The target was a bacterial coiled coil domain-containing protein.

Target sequence: MNDIELYLKTKQAQLNEYEGKLKELKSSLSPTDAKANAELDERIKTVETKLEDGKSKLEALSKATKEELDAHKKAIDESFQAIYTHLAMS

Starting nanobody (VHH) binder: QVQLQESGGGLVQPGGSLRLSCAASGFTISDYDMSWVRQAPGEGREWVSSILSIEDTTYYADSVKGRFTIARDNVKNTLYLLMDSLKSDDTAVYYCARVPTPGVYDSWGQGTQVTVSS

Computed backbone of the complex, before any changes:
């Protein structure tokens, strides 16, 4: 397995884990506590936005030229840092 | 069985440096994601940094990025946090924690106090 294939496999596994955590956050929403939901909902929307950004950047890597690979990997790494940061914040 | 014990805290002046240690027992530290989390007086817990079991990938909170370094020594089964350019806002009890998934901590140490004061 070449280095880029391993990188993609690793990032896809991380995305799957982070989507699972997002589903757990969504299951914490209460139908009857609007104040608690407002704070959690804002965090959920932020994580959703960061996840979509990471997915988009990972897809873009599959279309990149060999000369563009390092820049795409850097962008993906930065995007995944942001996802992790918002998931790790409680 | 699973135990985490932090050490290395203390009183330091602004701009100073400290190295925190977290000795792990009852599990192999390289098999798990590990985090440092801190709690300042009267505040909730704040995630600081993580090191992932996969490829030792490291992540940092924006407030500490560029100043703190997380590392682990698999031979000593010990997690470290190297803290440089310390500021008064870094004053807190620092905990190491085992992380089954981001934002979830299934084991904690008792913490070590870091105080940054002139």
């Amino acid at each position: 397995m070449n280095d880029i294939e391993l990188y993609l496999k690793t990032k896809q596994a991380q995305l799957n884990e982070y989507e699972g955590k997002l589903k757990e956050l969504k299951s914490s929403l209460s139908p009857t506590d609007a104040k608690a939901n407002a704070e959690l909902d804002e965090r959920i929307k932020t994580v959703e936005t960061k996840l979509e950004d990471g997915k988009s950047k990972l897809e873009a890597l599959s279309k990149a030229t060999k000369e563009e690979l390092d820049a795409h990997k850097k962008a993906i790494d930065e995007s995944f840092q942001a996802i992790y940061t918002h998931l790790a914040m409680s | 069985q699973v135990q985490l014990q932090e050490s290395g805290g203390g009183l330091v002046q602004p701009g100073g440096s400290l190295r925190l240690s977290c000795a792990a027992s009852g599990f192999t530290i390289s098999d798990y994601d590990m985090s440092w989390v801190r709690q300042a007086p009267g505040e909730g817990r704040e995630w600081v940094s993580s090191i992932l079991s996969i490829e030792d990938t490291t992540y940092y909170a924006d407030s500490v990025k560029g100043r703190f370094t997380i590392a682990r020594d698999n031979v000593k089964n010990t997690l470290y946090l190297l803290m440089d350019s310390l500021k008064s806002d870094d004053t807190a009890v620092y905990y190491c924690a085992r992380v089954p998934t981001p934002g979830v901590y299934d084991s904690w140490g008792q913490g070590t106090q870091v105080t940054v004061s002139s």

All structures and binding outcomes here were computed rather than measured.

Y59→R was predicted to render the binder far less potent than its parent, the starting design. The CDR2 tyrosine had rested against target F80, Q81 and Y84, and the arginine variant could not be placed reliably. A flexible, charged side chain probably made a poor substitute for a ring on this largely aromatic patch.

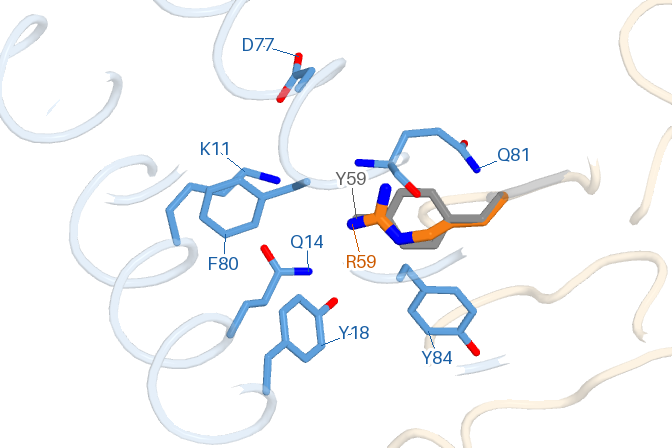
Y59→R overlaid on the parent's pose near target F80, Q81 and Y84, with the old side chain gray, the new one orange and target residues blue. The close-ups each come from a single predicted structure, whose polar contacts are dashed; only those that persist from model to model count as bonds in the text.

I54→P probably left the binder holding the target about as tightly in the prediction, and the parent was retained. Proline gave up this CDR2 position's contact with target T10, and the backbone hydrogen bond from binder Y60 to target Q81 also disappeared. Neither interaction seemed essential.

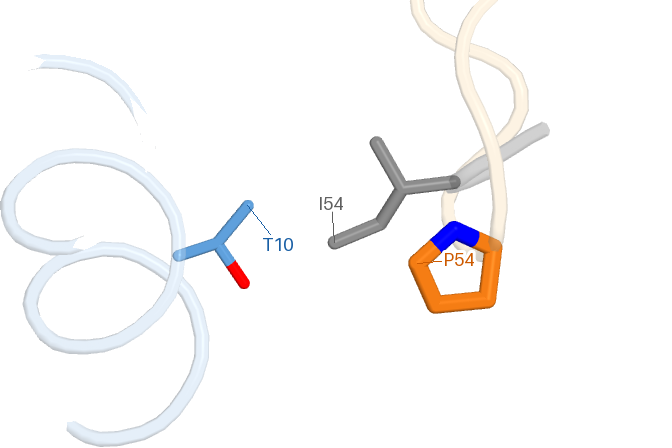
I54→P beside target T10.

P102→W likely made a far looser binder than the parent, as modelled. The CDR3 proline had nestled against target Y18, Y84 and L87, with a backbone hydrogen bond to target K21. No convincing complex emerged with tryptophan, which may have been too large for the site or unable to hold the loop's shape.

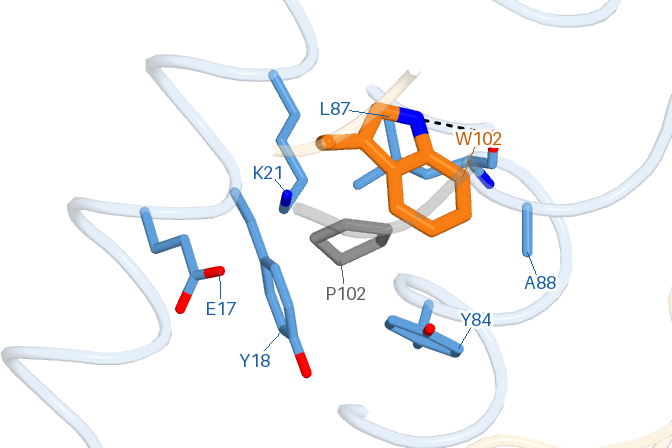
P102→W among target Y18, K21, Y84 and L87.

E55→G/T101→F raised predicted potency, and this variant became the parent. Binder T101 had only grazed target E17, whereas F101 lay against target Y18, K21 and L87. Position 55 stayed peripheral, but binder L52 reached target Q14, and binder I54 gained contact with target A13 and a backbone hydrogen bond to Q14. Binder P102 lost its bond to target K21. Burial of the new ring, a more flexible CDR2, or both could have helped.

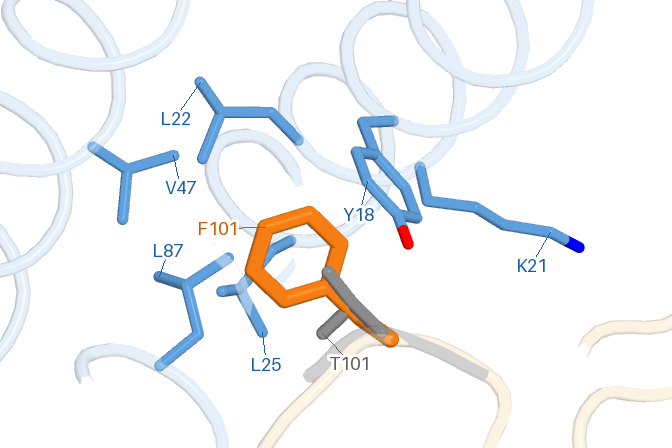
T101→F near target Y18, K21 and L87, with the earlier binder overlaid on the new pose.

I54→M left the binder gripping less tightly in the prediction. The parent's isoleucine had met target A13, Q14 and E17. Methionine kept A13 and Q14 but lost E17 and the backbone hydrogen bond to Q14. Binder F101 also parted from target L87, and binder P102 lost a backbone hydrogen bond it had made to target R43. The stiffer, branched isoleucine may have seated this parent better.

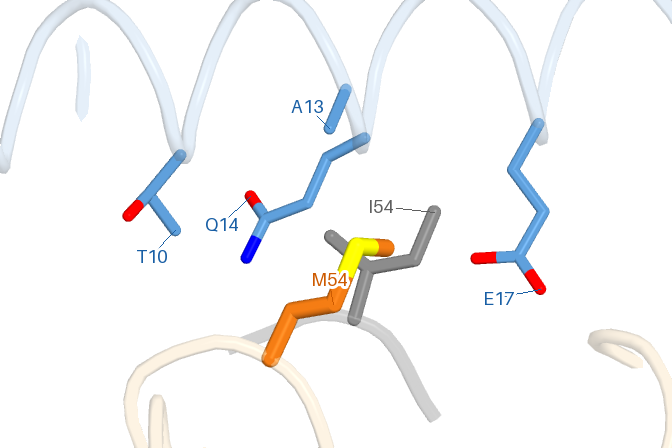
I54→M beside target A13, Q14 and E17.

I54→R was expected to make a looser binder than the parent. Arginine stayed against target A13 and formed a salt bridge with target E17, but binder positions 54 and 57 lost their hydrogen bonds to target Q14. The CDR3 contacts lost with methionine went again. The charge pair apparently did not repay those losses.

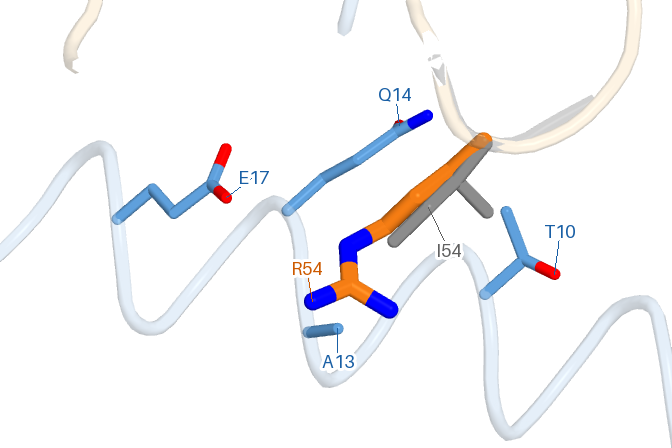
I54→R near target A13, Q14 and E17, with the parent overlaid on the new pose.

G55→I/G103→L rendered the modelled binder far less potent. Binder G55 had skimmed target T10 and Q14, and binder G103 had skimmed target R43, L87 and A88. The variant had no dependable placement. Either glycine may have supplied clearance or a backbone turn that a bulky residue could not, but their effects were not separated.

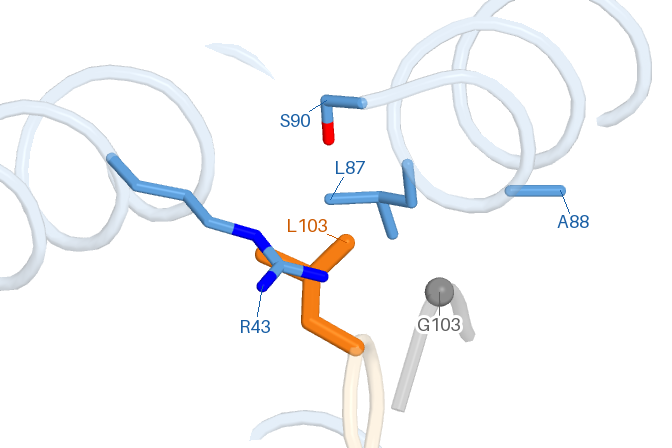
G103→L overlaid on the parent's pose near target R43, L87 and A88.

S50→Y was predicted to leave the binder attached far less tightly. The small CDR2 serine had sat against target Y84 and hydrogen-bonded to it, while the tyrosine variant gave no trustworthy complex. Tyrosine also has a hydroxyl, but its ring probably took up space that target Y84 needed.

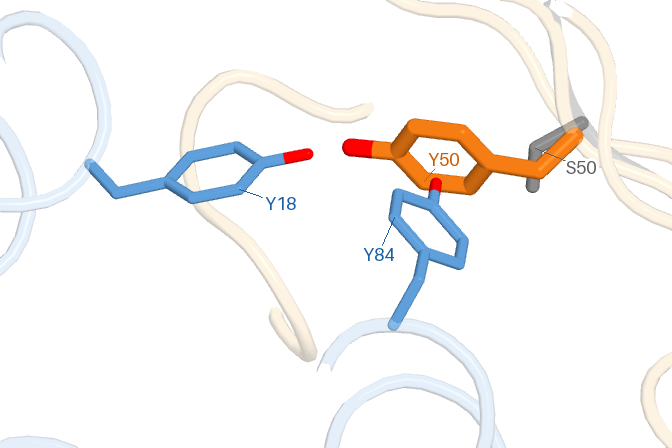
S50→Y overlaid on the parent's pose near target Y18 and Y84.

F101→Y likely made a looser binder than the parent, by the computation. Phenylalanine had lain against target Y18, K21 and L87, but tyrosine only brushed target E17. Other contacts shifted too, with binder W47 leaving target T85 and binder P102 losing its bond to target R43. The added hydroxyl may have been costly to bury among nonpolar groups.

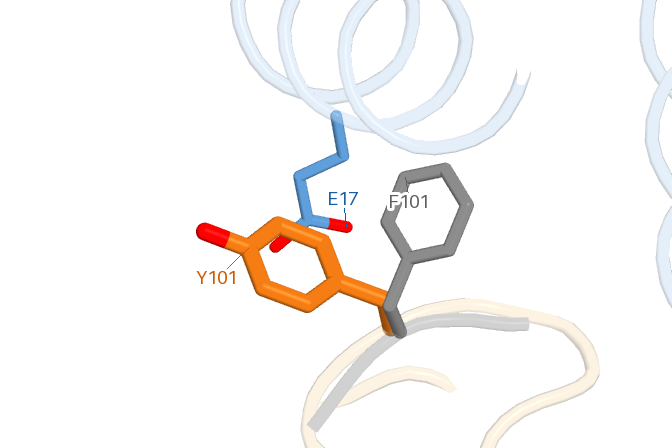
F101→Y beside target E17, with the parent overlaid on the new pose.

Y59→E/P102→L sharply lowered predicted potency. It replaced the ring lying on target F80, Q81 and Y84 and the proline beside target Y18, Y84 and L87, and no reliable arrangement remained. Either mutation could have been responsible, since both positions had already been sensitive to other substitutions.

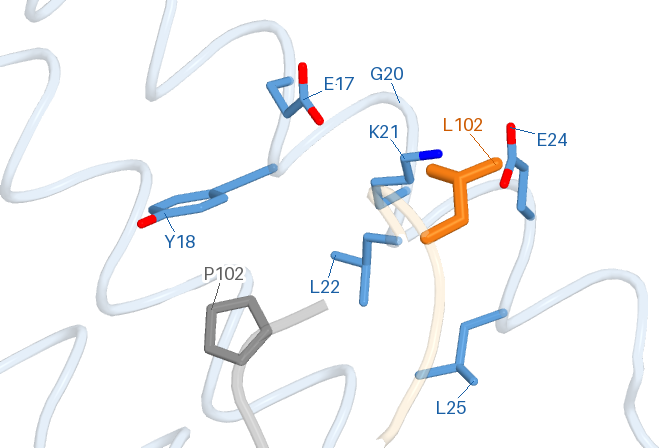
P102→L overlaid on the parent's pose near target E17, Y18 and K21.

V104→T left the binder holding more tightly in the prediction and was carried forward. The CDR3 valine had made glancing contact with target R43, threonine had no consistent partner, and binder Y60 lost its backbone hydrogen bond to target Q81. These contacts did not explain the gain.

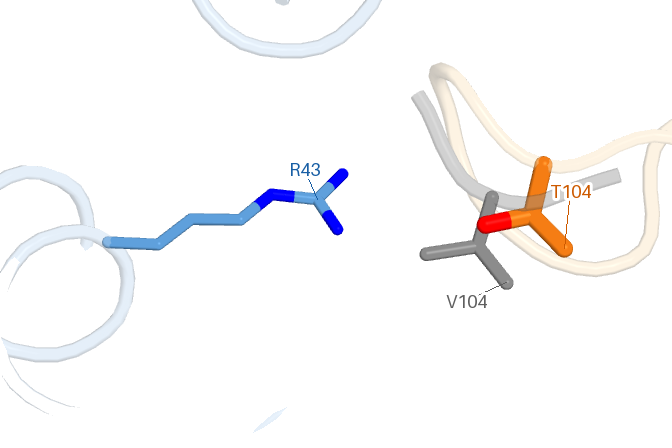
V104→T beside target R43.

F101→I was computed to make a looser binder than the new parent. Phenylalanine had reached target K21 and L87, while isoleucine kept only K21. New hydrogen bonds from binder T104 to target K21 and from binder Y105 to the backbone of target A88 did not make up the difference. Together with the tyrosine variant, this suggested that position 101 suited a flat, nonpolar ring.

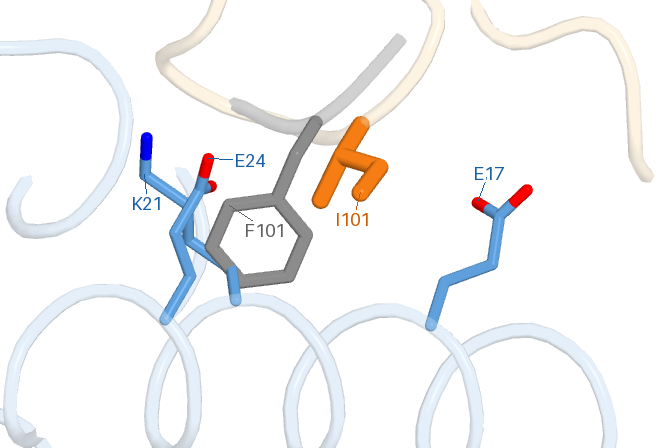
F101→I near target E17, K21 and E24, with the parent overlaid on the new pose.

Y59→F/Y105→F rendered the binder far less potent in the prediction. Binder F59 still covered target F80, Q81 and Y84, position 105 lost only a faint contact with target A88, and binder Y60 regained its bond to target Q81. The contacts did not account for so large a drop, and either missing hydroxyl could have mattered.

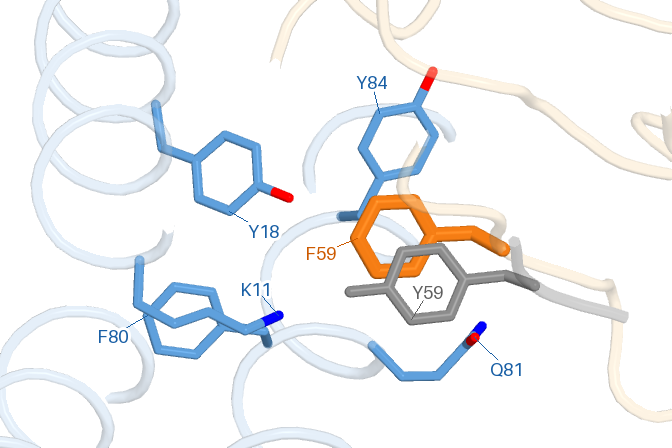
Y59→F among target F80, Q81 and Y84.

T57→I was predicted to leave the binder gripping more tightly, and it joined the parent. The CDR2 threonine had hydrogen-bonded to target Q14, whereas isoleucine lightly met target T10, K11 and Q14. Binder Y59 now bonded to target Q14, binder T104 bonded to target K21, and binder I54 shifted from target A13 and Q14 to T10. The benefit may have come from this wider resettling.

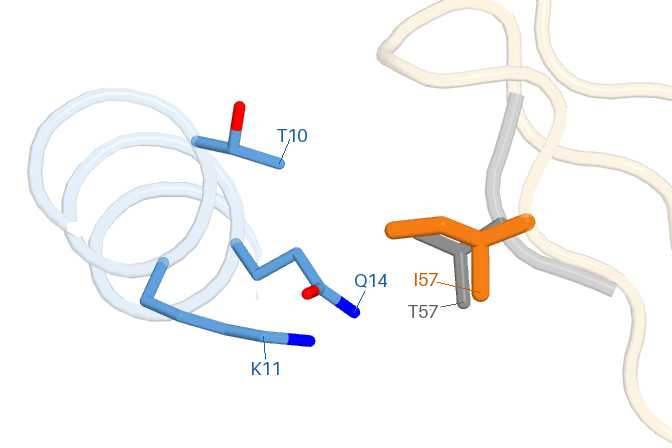
T57→I beside target T10, K11 and Q14.

P102→Y/G103→D likely made a far looser binder than the parent, as modelled. The proline had fitted against target E17, Y18, Y84 and L87, with the glycine just reaching target K21, L87 and A88. The variant could not be positioned with any certainty. Like earlier variants at these positions, it suggested that this CDR3 turn had little room for larger residues.

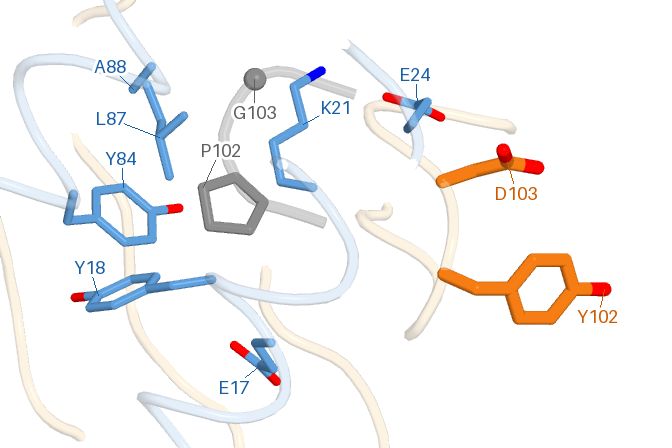
P102→Y/G103→D overlaid on the parent's pose near target Y18, K21, Y84 and L87.

S35→Q greatly reduced predicted potency. The CDR1 serine had only brushed target Y84, yet the glutamine variant yielded no credible complex. The longer side chain may have crowded that tyrosine or the binder residues around it, so a position with little contact could still need to be small.

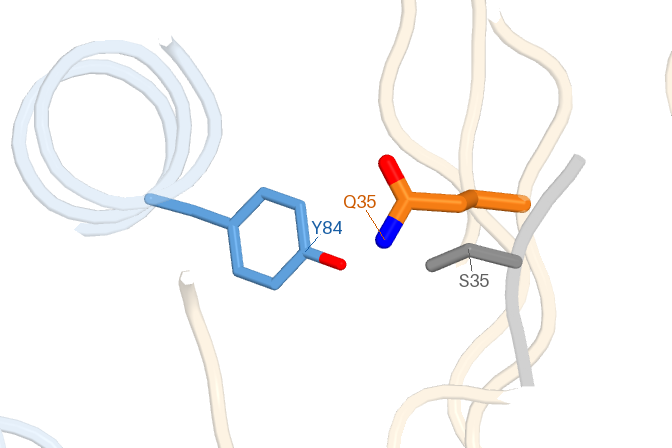
S35→Q beside target Y84.

V99→A left the modelled binder holding the target more tightly and was kept. Valine had grazed target Y84, and alanine made no lasting contact. Elsewhere, binder I54 regained target A13 and binder T104 settled against target E24. Trimming the base of CDR3 may have let the loops sit more favorably.

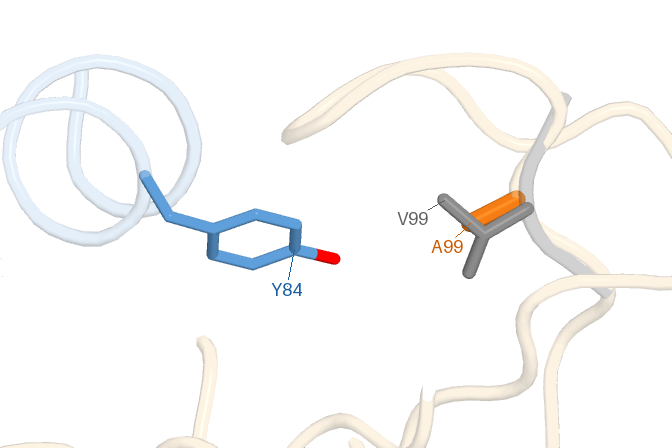
V99→A beside target Y84.

Y59→S was expected to make a far looser binder than the parent. Tyrosine had hydrogen-bonded to target Q14 while leaning on target Q81 and Y84, and the serine variant found no well-defined position. Serine retained a hydroxyl but presumably lacked the ring's reach and surface.

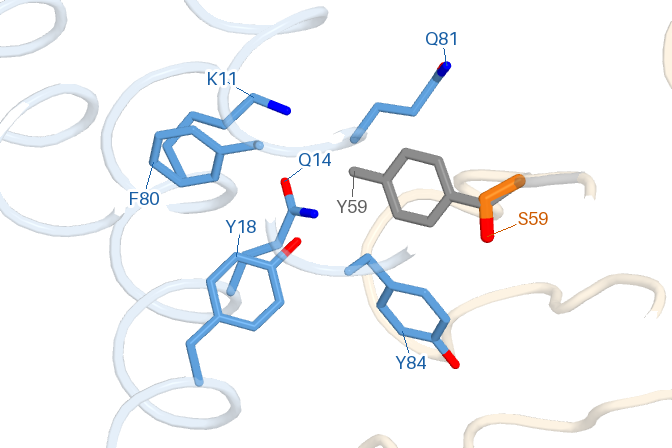
Y59→S overlaid on the parent's pose near target Q14, Q81 and Y84.

The best design carried E55→G/T57→I/V99→A/T101→F/V104→T and was predicted to bind far more tightly than the start.

Final sequence: QVQLQESGGGLVQPGGSLRLSCAASGFTISDYDMSWVRQAPGEGREWVSSILSIGDITYYADSVKGRFTIARDNVKNTLYLLMDSLKSDDTAVYYCARAPFPGTYDSWGQGTQVTVSS

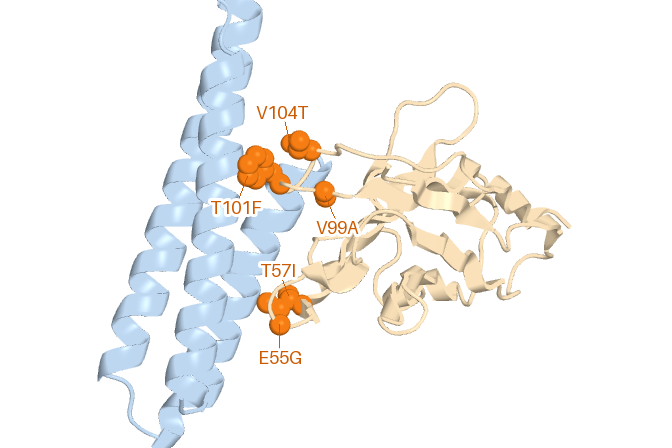
The whole final complex, with the target pale blue, the binder pale orange and side chains that differ from the start as orange spheres.

Overall, the predictions favored a binder that enclosed target Y84 and covered the helical surface around it. Binder W47, S50, L52, Y59 and P102 all met that tyrosine, with framework W47 extending over target T85, A88 and M89, although W47 and L52 were never varied. The preferred binder residues were tyrosine at 59, offering both a ring and a hydrogen bond to target Q14, a small hydrogen-bonding serine at 50, and a compact proline at 102 against target Y18 and L87. At binder position 101, phenylalanine did better than tyrosine or isoleucine and ended up against target E17, G20 and K21.

Gains also came at binder positions with little direct contact, through isoleucine at 57 and alanine at 99. Threonine was favored at 104, where it eventually hydrogen-bonded to target K21 and E24. At binder position 54, isoleucine did better than methionine or arginine, though proline was tolerated in the starting design.

The predictions disfavored added bulk at binder positions 35, 50 and 102 and loss of the ring at 59. They also argued for keeping binder G55 and G103 and the hydroxyls of Y59 and Y105, though that evidence came only from paired mutations.